Engineer: The target is a cytoplasmic protein from Archaeoglobus, possibly a single domain of it: MGEKFAIFLFTDEEMCMVHAFLYVKELNEKGIEAKLILEGKATAVPKLYADGKGLVGKWYSVAKENGWIDCTCKACSAVTGSLEAAEKEGLRICSDLNGHVSMEKYVSQGYRIIVL

The starting nanobody, numbered sequentially along its chain, is: QVQLVESGGGLVQAGGSLRLACIASGRSISNYPVAWFRQAPGKEREFVAAIYEDEDDTYYGESVKGRFTISRDNAKNTVYLQMNRLKPEDTAVYFCAAALGSPSYYNYEKHYNFWGQGTQVTVSS

Backbone model:
């Protein structure tokens, strides 16, 4: 019975984003399943950091390559102008809660929820 | 293991339509993402379309959006690519691929574990 985590990242504050990437990295590397969901202002990450530059871009690139990002929110991506960028990055877009990402979907699968 | 076989390729005039099928055997792929990629001579292989376990969870490359439709028939263990309004630039070998996980980056070839042999699509002007 392994614990597993779904990390919902809402903020675009750099230190918070970097830690979210580092936490999902640490957990997966230690054999604890964790996945990151881009929400709110963090849906801008595929738009602003696809080039892998800067501290956020570095850790985004690592999370992308390792498959630790589960999806990005459709409605929030529309608000941040990031839908085209998410599509260009090839990132799955979720909309199963009135255009947003369902949290219950993860809870029913046994994920513990972390919101940042 | 999963074996994937593409069918439905051929020669068609510009403006025409073709339907490709990706038929899986050995194991059900109903719960796994399936994607189509294509490669024209002298070009890098490019993402065409992907479908996840939910039949409405579909994604398309920019050059084919609005013209191609991906679908699945889980009873037949088959994924289809309907290609409409074909253009000469759609000429390529089309490959289907399946991922045993559920990768969030549907256009990343390295996340797909099984690949078909490819089927040629040629669009003449």
């Amino acid at each position: 019975m392994g614990e597993k985590f779904a990390i919902f990242l809402f903020t675009d504050e750099e230190m918070c984003m970097v830690h979210a990437f580092l936490y999902v990295k640490e957990l997966n590397e230690k054999g604890i399943e964790a996945k990151l969901i881009l929400e709110g202002k963090a849906t801008a990450v595929p738009k602003l950091y696809a080039d892998g530059k800067g501290l956020v871009g570095k850790w985004y690139s690592v999370a992308k390559e390792n498959g630790w990002i589960d999806c990005t929110c459709k409605a929030c991506s529309a608000v941040t102008g990031s839908l085209e960028a998410a599509e260009k990055e090839g990132l799955r877009i979720c909309s199963d809660l009135n255009g947003h990402v369902s949290m219950e979907k993860y809870v029913s699968q046994g994920y513990r929820i972390i919101v940042l | 293991q999963v074996q994937l076989v593409e069918s439905g390729g051929g020669l068609v005039q510009a403006g025409g339509s073709l339907r490709l099928a990706c038929i899986a055997s050995g194991r059900s792929i109903s719960n796994y993402p399936v994607a189509w990629f294509r490669q024209a001579p002298g070009k890098e292989r490019e993402f065409v379309a992907a479908i996840y376990e939910d039949e409405d969870d579909t994604y398309y490359g920019e050059s084919v959006k609005g013209r191609f439709t991906i679908s699945r028939d889980n009873a037949k263990n088959t994924v289809y690519l309907q290609m409409n309004r074909l253009k000469p630039e759609d000429t390529a070998v089309y490959f289907c691929a399946a991922a045993l996980g559920s990768p969030s980056y549907y256009n990343y070839e390295k996340h797909y574990n099984f690949w078909g042999q490819g089927t040629q699509v040629t669009v003449s002007s």

Analyst: Every structure and binding effect here is computed rather than measured.

Engineer: What does S104G do in the binder's CDR3?

Analyst: The starting design has no reliable pose, so S104 has no contacts to assign. With glycine, predicted affinity is much higher, and this mutant becomes the current lead. G104 forms backbone-to-backbone hydrogen bonds with the target's I69 and R92. Glycine's small size and flexibility probably let the loop lie close enough to pair.

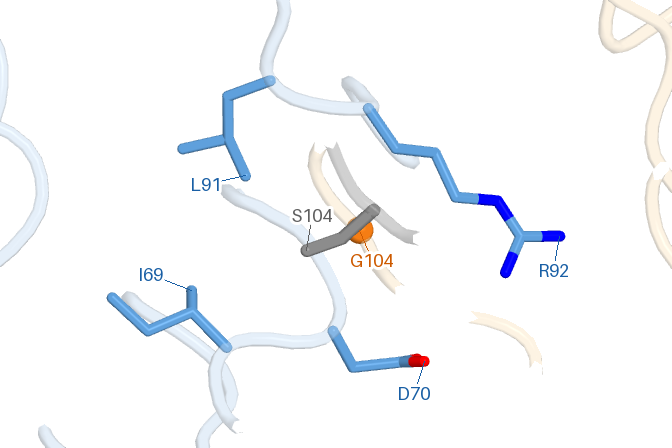
S104G beside target I69, D70, L91 and R92, with the old side chain gray, the new one orange and target residues blue. Each close-up shows one of several predicted models, with close polar atoms joined by dashes; the text goes by what most predictions agree on, which may be fewer bonds.

Engineer: And Y105F, next door?

Analyst: Y105 hydrogen-bonds to the target's Y60 and packs against Y60, K64, I69, E89 and L91. Predicted affinity is higher, so F105 is carried forward. It keeps that packing without the hydrogen bond, while binder K110 loses contact with target E65. This partly hydrophobic site may prefer a plain ring, since burying a hydroxyl can cost more than its bond repays.

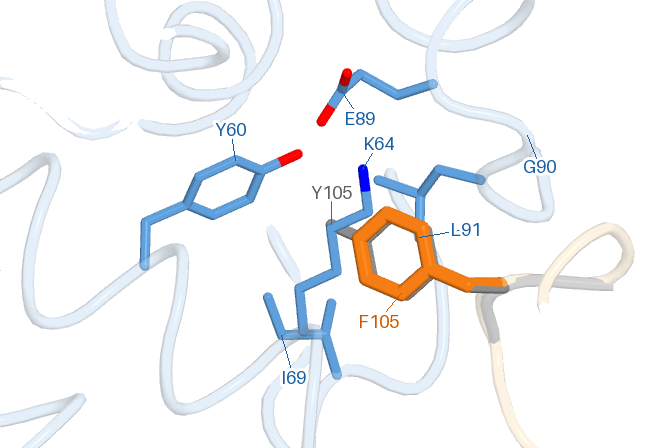
Y105F among target Y60, K64, I69, E89, G90 and L91.

Engineer: What about Y106G?

Analyst: Y106 pairs its backbone with target G90 and rests against G90, L91 and R92. The replacement gives much lower predicted affinity, and no dependable pose emerges. Glycine probably removes needed packing and loosens the loop.

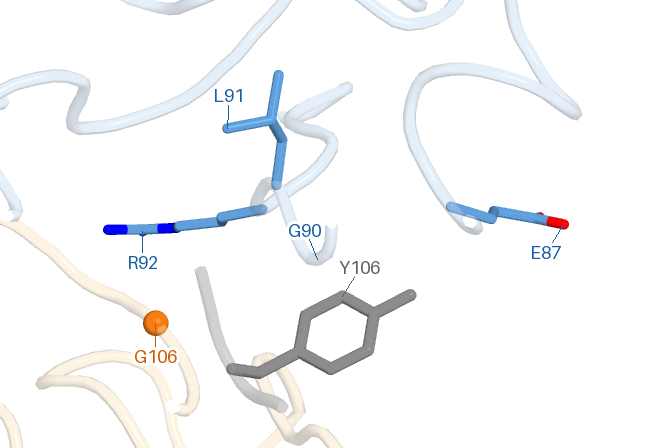
Y106G near target E87, G90, L91 and R92.

Engineer: Suppose Y59L in CDR2 comes together with F105Y.

Analyst: Y59 lies against target R92 and hydrogen-bonds to the backbone of I93, while F105 occupies the site between Y60 and L91. Predicted affinity is far lower. Y105 regains its bond to Y60, but L59 makes no lasting contact, and binder E53 loses its salt bridge to R92. Tyrosine at 105 was already less favorable, and the larger drop here suggests that losing Y59 adds to the cost.

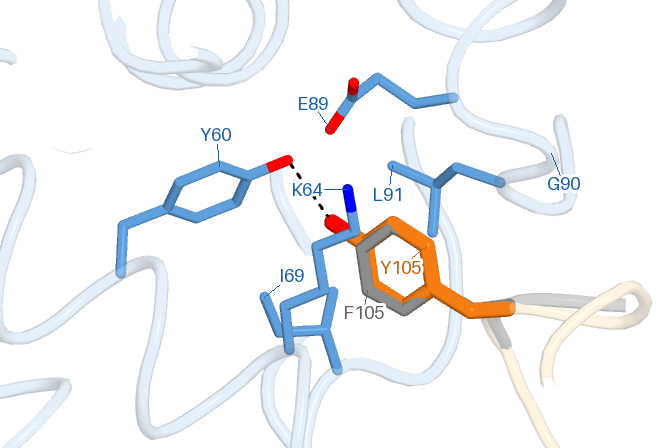
F105Y with target Y60, K64, I69, E89, G90 and L91.

Engineer: How does N107A fare in CDR3?

Analyst: N107 only grazes the target's K88, E89 and G90. This mutant's predicted affinity is lower than the current lead's. A107 just brushes G90, and binder K110 regains contact with target E65. Such light contacts don't explain the loss, though asparagine may help shape the loop.

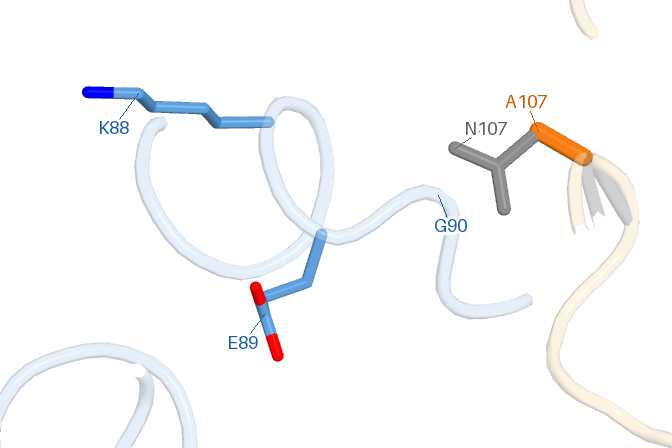
N107A beside target K88, E89 and G90.

Engineer: What happens with Y106F?

Analyst: The tyrosine has its backbone bond to target G90 and its packing along G90, L91 and R92. Predicted affinity comes out lower. F106 keeps all of those contacts, so they leave the result unexplained, but the comparison suggests that the hydroxyl contributes here.

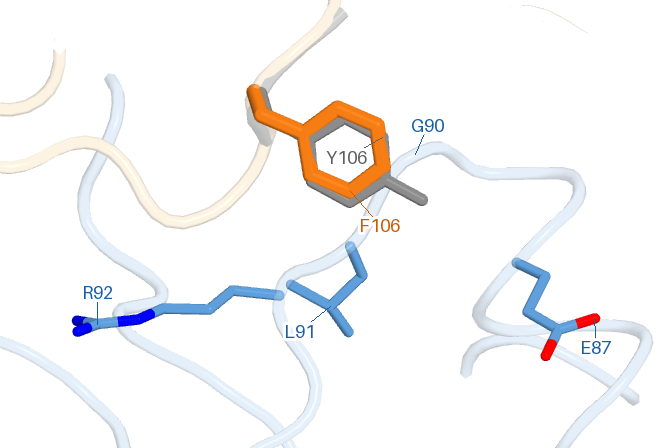
Y106F against target E87, G90, L91 and R92.

Engineer: And Y106S?

Analyst: Again the old residue is the tyrosine lying along target G90 to R92. Predicted affinity is much lower, with no trustworthy pose. A hydroxyl on a short side chain apparently cannot stand in for the full aromatic group.

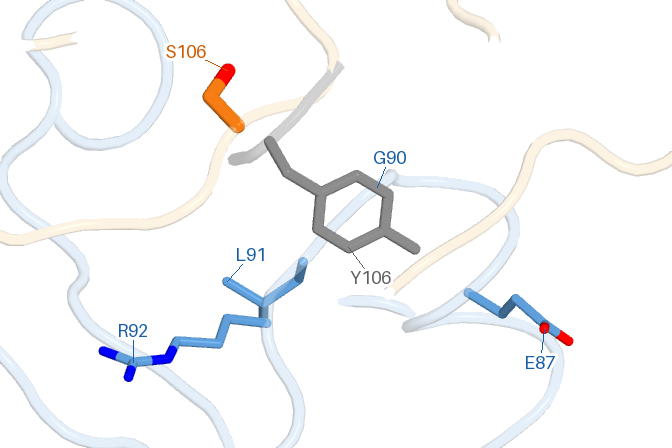
Y106S laid onto the earlier design's pose, with target E87, G90, L91 and R92.

Engineer: Further along CDR3, what does H111L do?

Analyst: H111 hydrogen-bonds to the backbone of target E65 and G67 and packs against G67. Predicted affinity is about the same, and the current lead stays. L111 rests on N66 and G67, binder P103 also meets G67, and binder Y108 loses its hydrogen bond to E65. The added packing may offset the lost polar contacts.

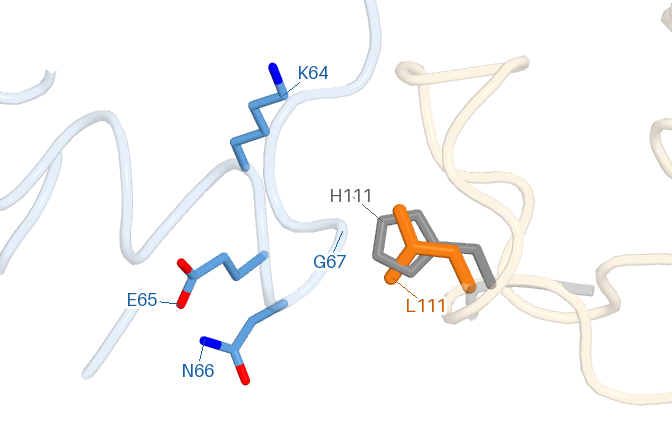
H111L near target K64, E65, N66 and G67.

Engineer: What if H111L is paired with Y32D in CDR1?

Analyst: Y32 has no persistent contact with the target, and H111 bonds to the backbone of E65 and G67. The pair leaves predicted affinity essentially unchanged, so neither replacement is kept. D32 also stays off the target. L111 and P103 pack as in the previous mutant, and the backbone of binder G101 gains a hydrogen bond to target K35. Position 32 seems to matter little.

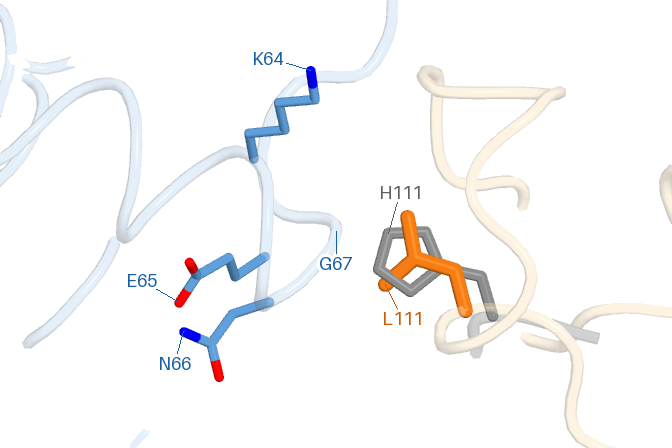
H111L, from the mutant that also carries Y32D, with target K64, E65, N66 and G67.

Engineer: How about G101R with Y108I, both in CDR3?

Analyst: G101 makes no stable contact, while Y108 touches and hydrogen-bonds to target E65. Together they give higher predicted affinity, and both enter the current lead. R101 has no lasting contact either, and I108 packs against target K64. Binder N107 now bonds to the backbone of E89, and binder K110 lies against E65 and bonds to its backbone. The loop may sit better along the target's helices, but neither replacement can be credited alone.

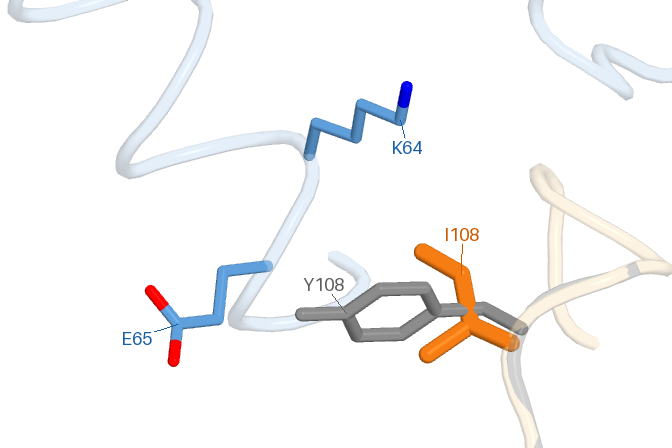
Y108I beside target K64 and E65.

Engineer: What does K110Q change?

Analyst: K110 engages target E65 through packing, a salt bridge and a hydrogen bond to its backbone. Predicted affinity hardly moves, and lysine stays. Q110 has no sustained contact, so those interactions appear to add little overall, perhaps because water competes for them.

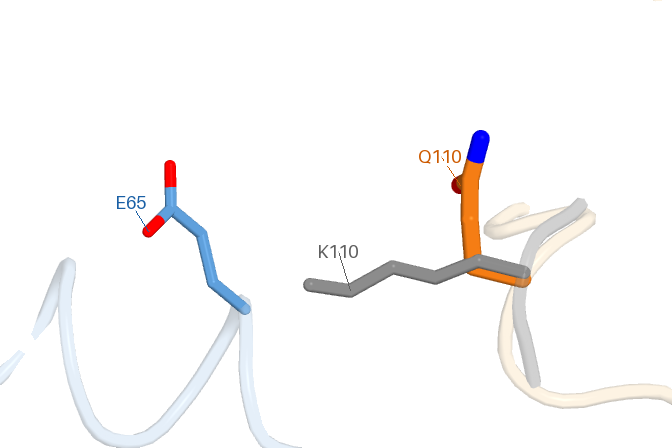
K110Q next to target E65.

Engineer: And F105L?

Analyst: F105 sits among the target's Y60, K64, I69, E89 and L91. With leucine, predicted affinity is much lower. L105 touches K64, G90 and L91 but misses Y60, I69 and E89. In the binder, G104 loses its backbone bond to R92 and I108 leaves K64, although S102 gains a hydrogen bond to target D70. Hydrophobicity alone seems insufficient, and the broad ring probably holds the neighboring loop in place.

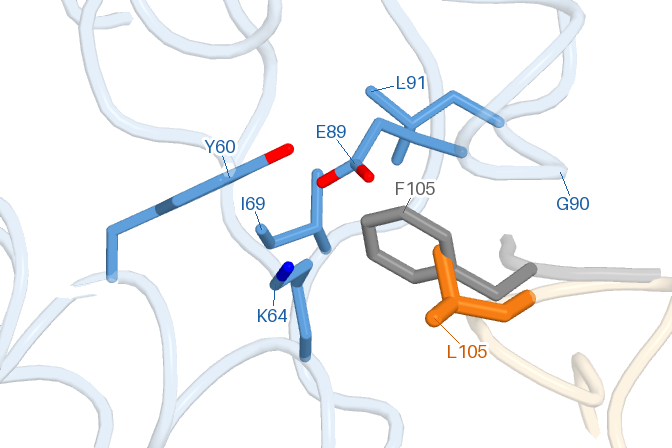
F105L among target Y60, K64, I69, E89, G90 and L91.

Engineer: Back in CDR2, what about Y59D?

Analyst: Y59 leans on target R92 and bonds to the backbone of I93. Aspartate leaves predicted affinity lower. D59 only skims R92, and binder E53 loses its salt bridge to that arginine, while binder R101 gains one with target E33. As with leucine, the tyrosine's reach is probably missed, and a negative charge near R92 doesn't make up for it.

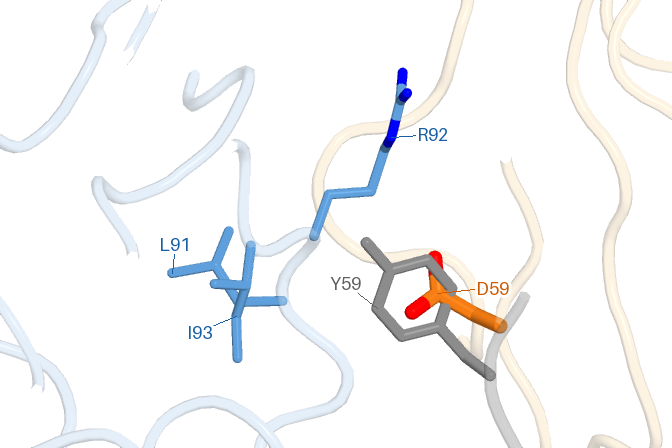
Y59D near target L91, R92 and I93.

Engineer: What comes of Y59G with Y106T?

Analyst: Y59 contacts target R92 and I93. In the current lead, Y106 lies along G90 to R92, pairs with the backbone of G90 and also hydrogen-bonds to the backbone of E87. Predicted affinity is far lower for this mutant. G59 is out of steady contact, and T106 bonds to G90 but loses the packing and the bond to E87. Removing both rings around R92 is the likely cause, though their shares can't be separated.

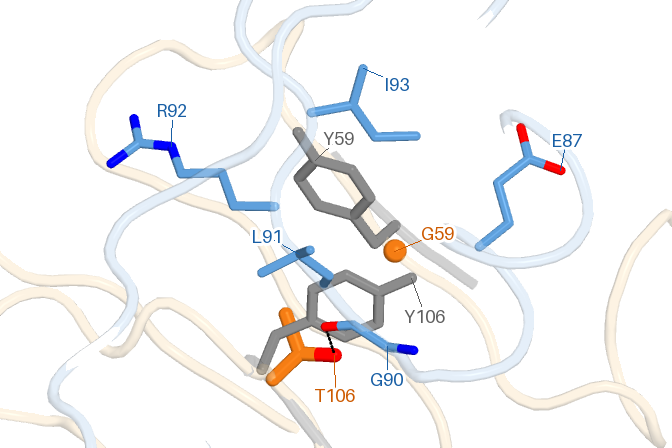
Y106T and Y59G with target E87, G90, L91, R92 and I93.

Engineer: And F105R with Y106L?

Analyst: F105 fills the site between target Y60 and L91, and Y106 covers G90 to R92 and bonds to E87. The result is much lower predicted affinity, with no credible pose. Arginine may fit poorly beside I69, L91 and the positive K64, and leucine lacks both ring and hydroxyl. Either could be responsible.

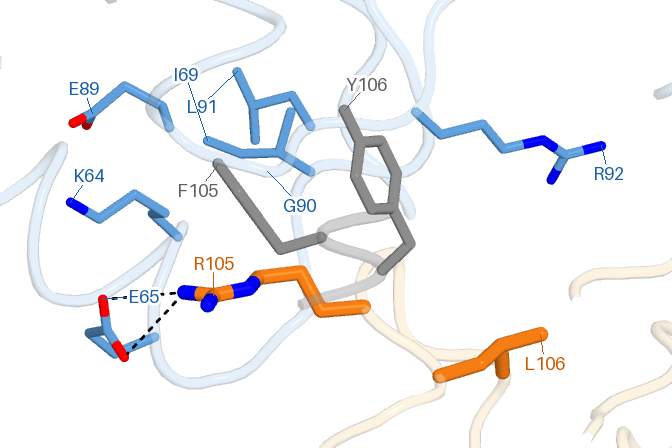
F105R and Y106L with target K64, E65, I69, E89, G90, L91 and R92.

Engineer: Which design comes out best overall?

Analyst: The one carrying G101R, S104G, Y105F and Y108I has a confidently modelled interface and much higher predicted affinity than the start. Its sequence is: QVQLVESGGGLVQAGGSLRLACIASGRSISNYPVAWFRQAPGKEREFVAAIYEDEDDTYYGESVKGRFTISRDNAKNTVYLQMNRLKPEDTAVYFCAAALRSPGFYNIEKHYNFWGQGTQVTVSS

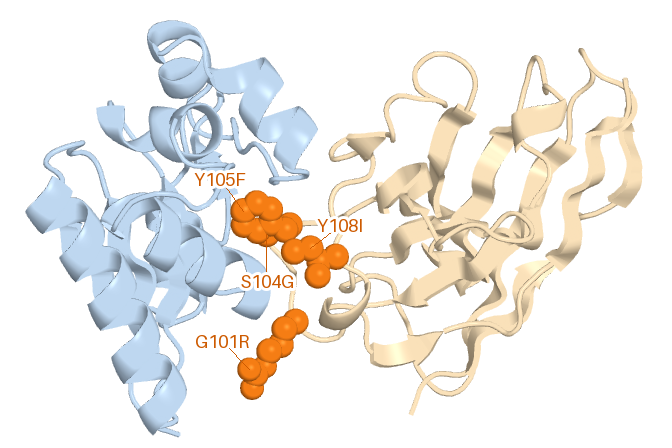
The whole final complex, with the target pale blue, the binder pale orange and the side chains that differ from the start as orange spheres.

Engineer: So what does this target want from a binder?

Analyst: The predictions favor a CDR3 whose backbone pairs with the target's loop at G90 to R92. That goes with glycine at binder position 104, phenylalanine at 105 reaching Y60, K64, I69, E89 and L91, and tyrosine at 106 lying along the loop. Asparagine is preferred to alanine at 107, while R101 and I108 are supported only as a pair.

Target R92 is the hub. Binder Y52 and Y59 pack against it, E53 and D57 form salt bridges with it, and S102 hydrogen-bonds to it. Binder K65, in the framework, adds a salt bridge to target E87. Of these supporting residues only Y59 is varied, and tyrosine fares best.

Binder positions 32, 110 and 111 tolerate the replacements tried. The predictions argue against serine at 104, a hydroxyl on the ring at 105, dropping the hydroxyl at 106, and giving up the aromatic ring at 59, 105 or 106.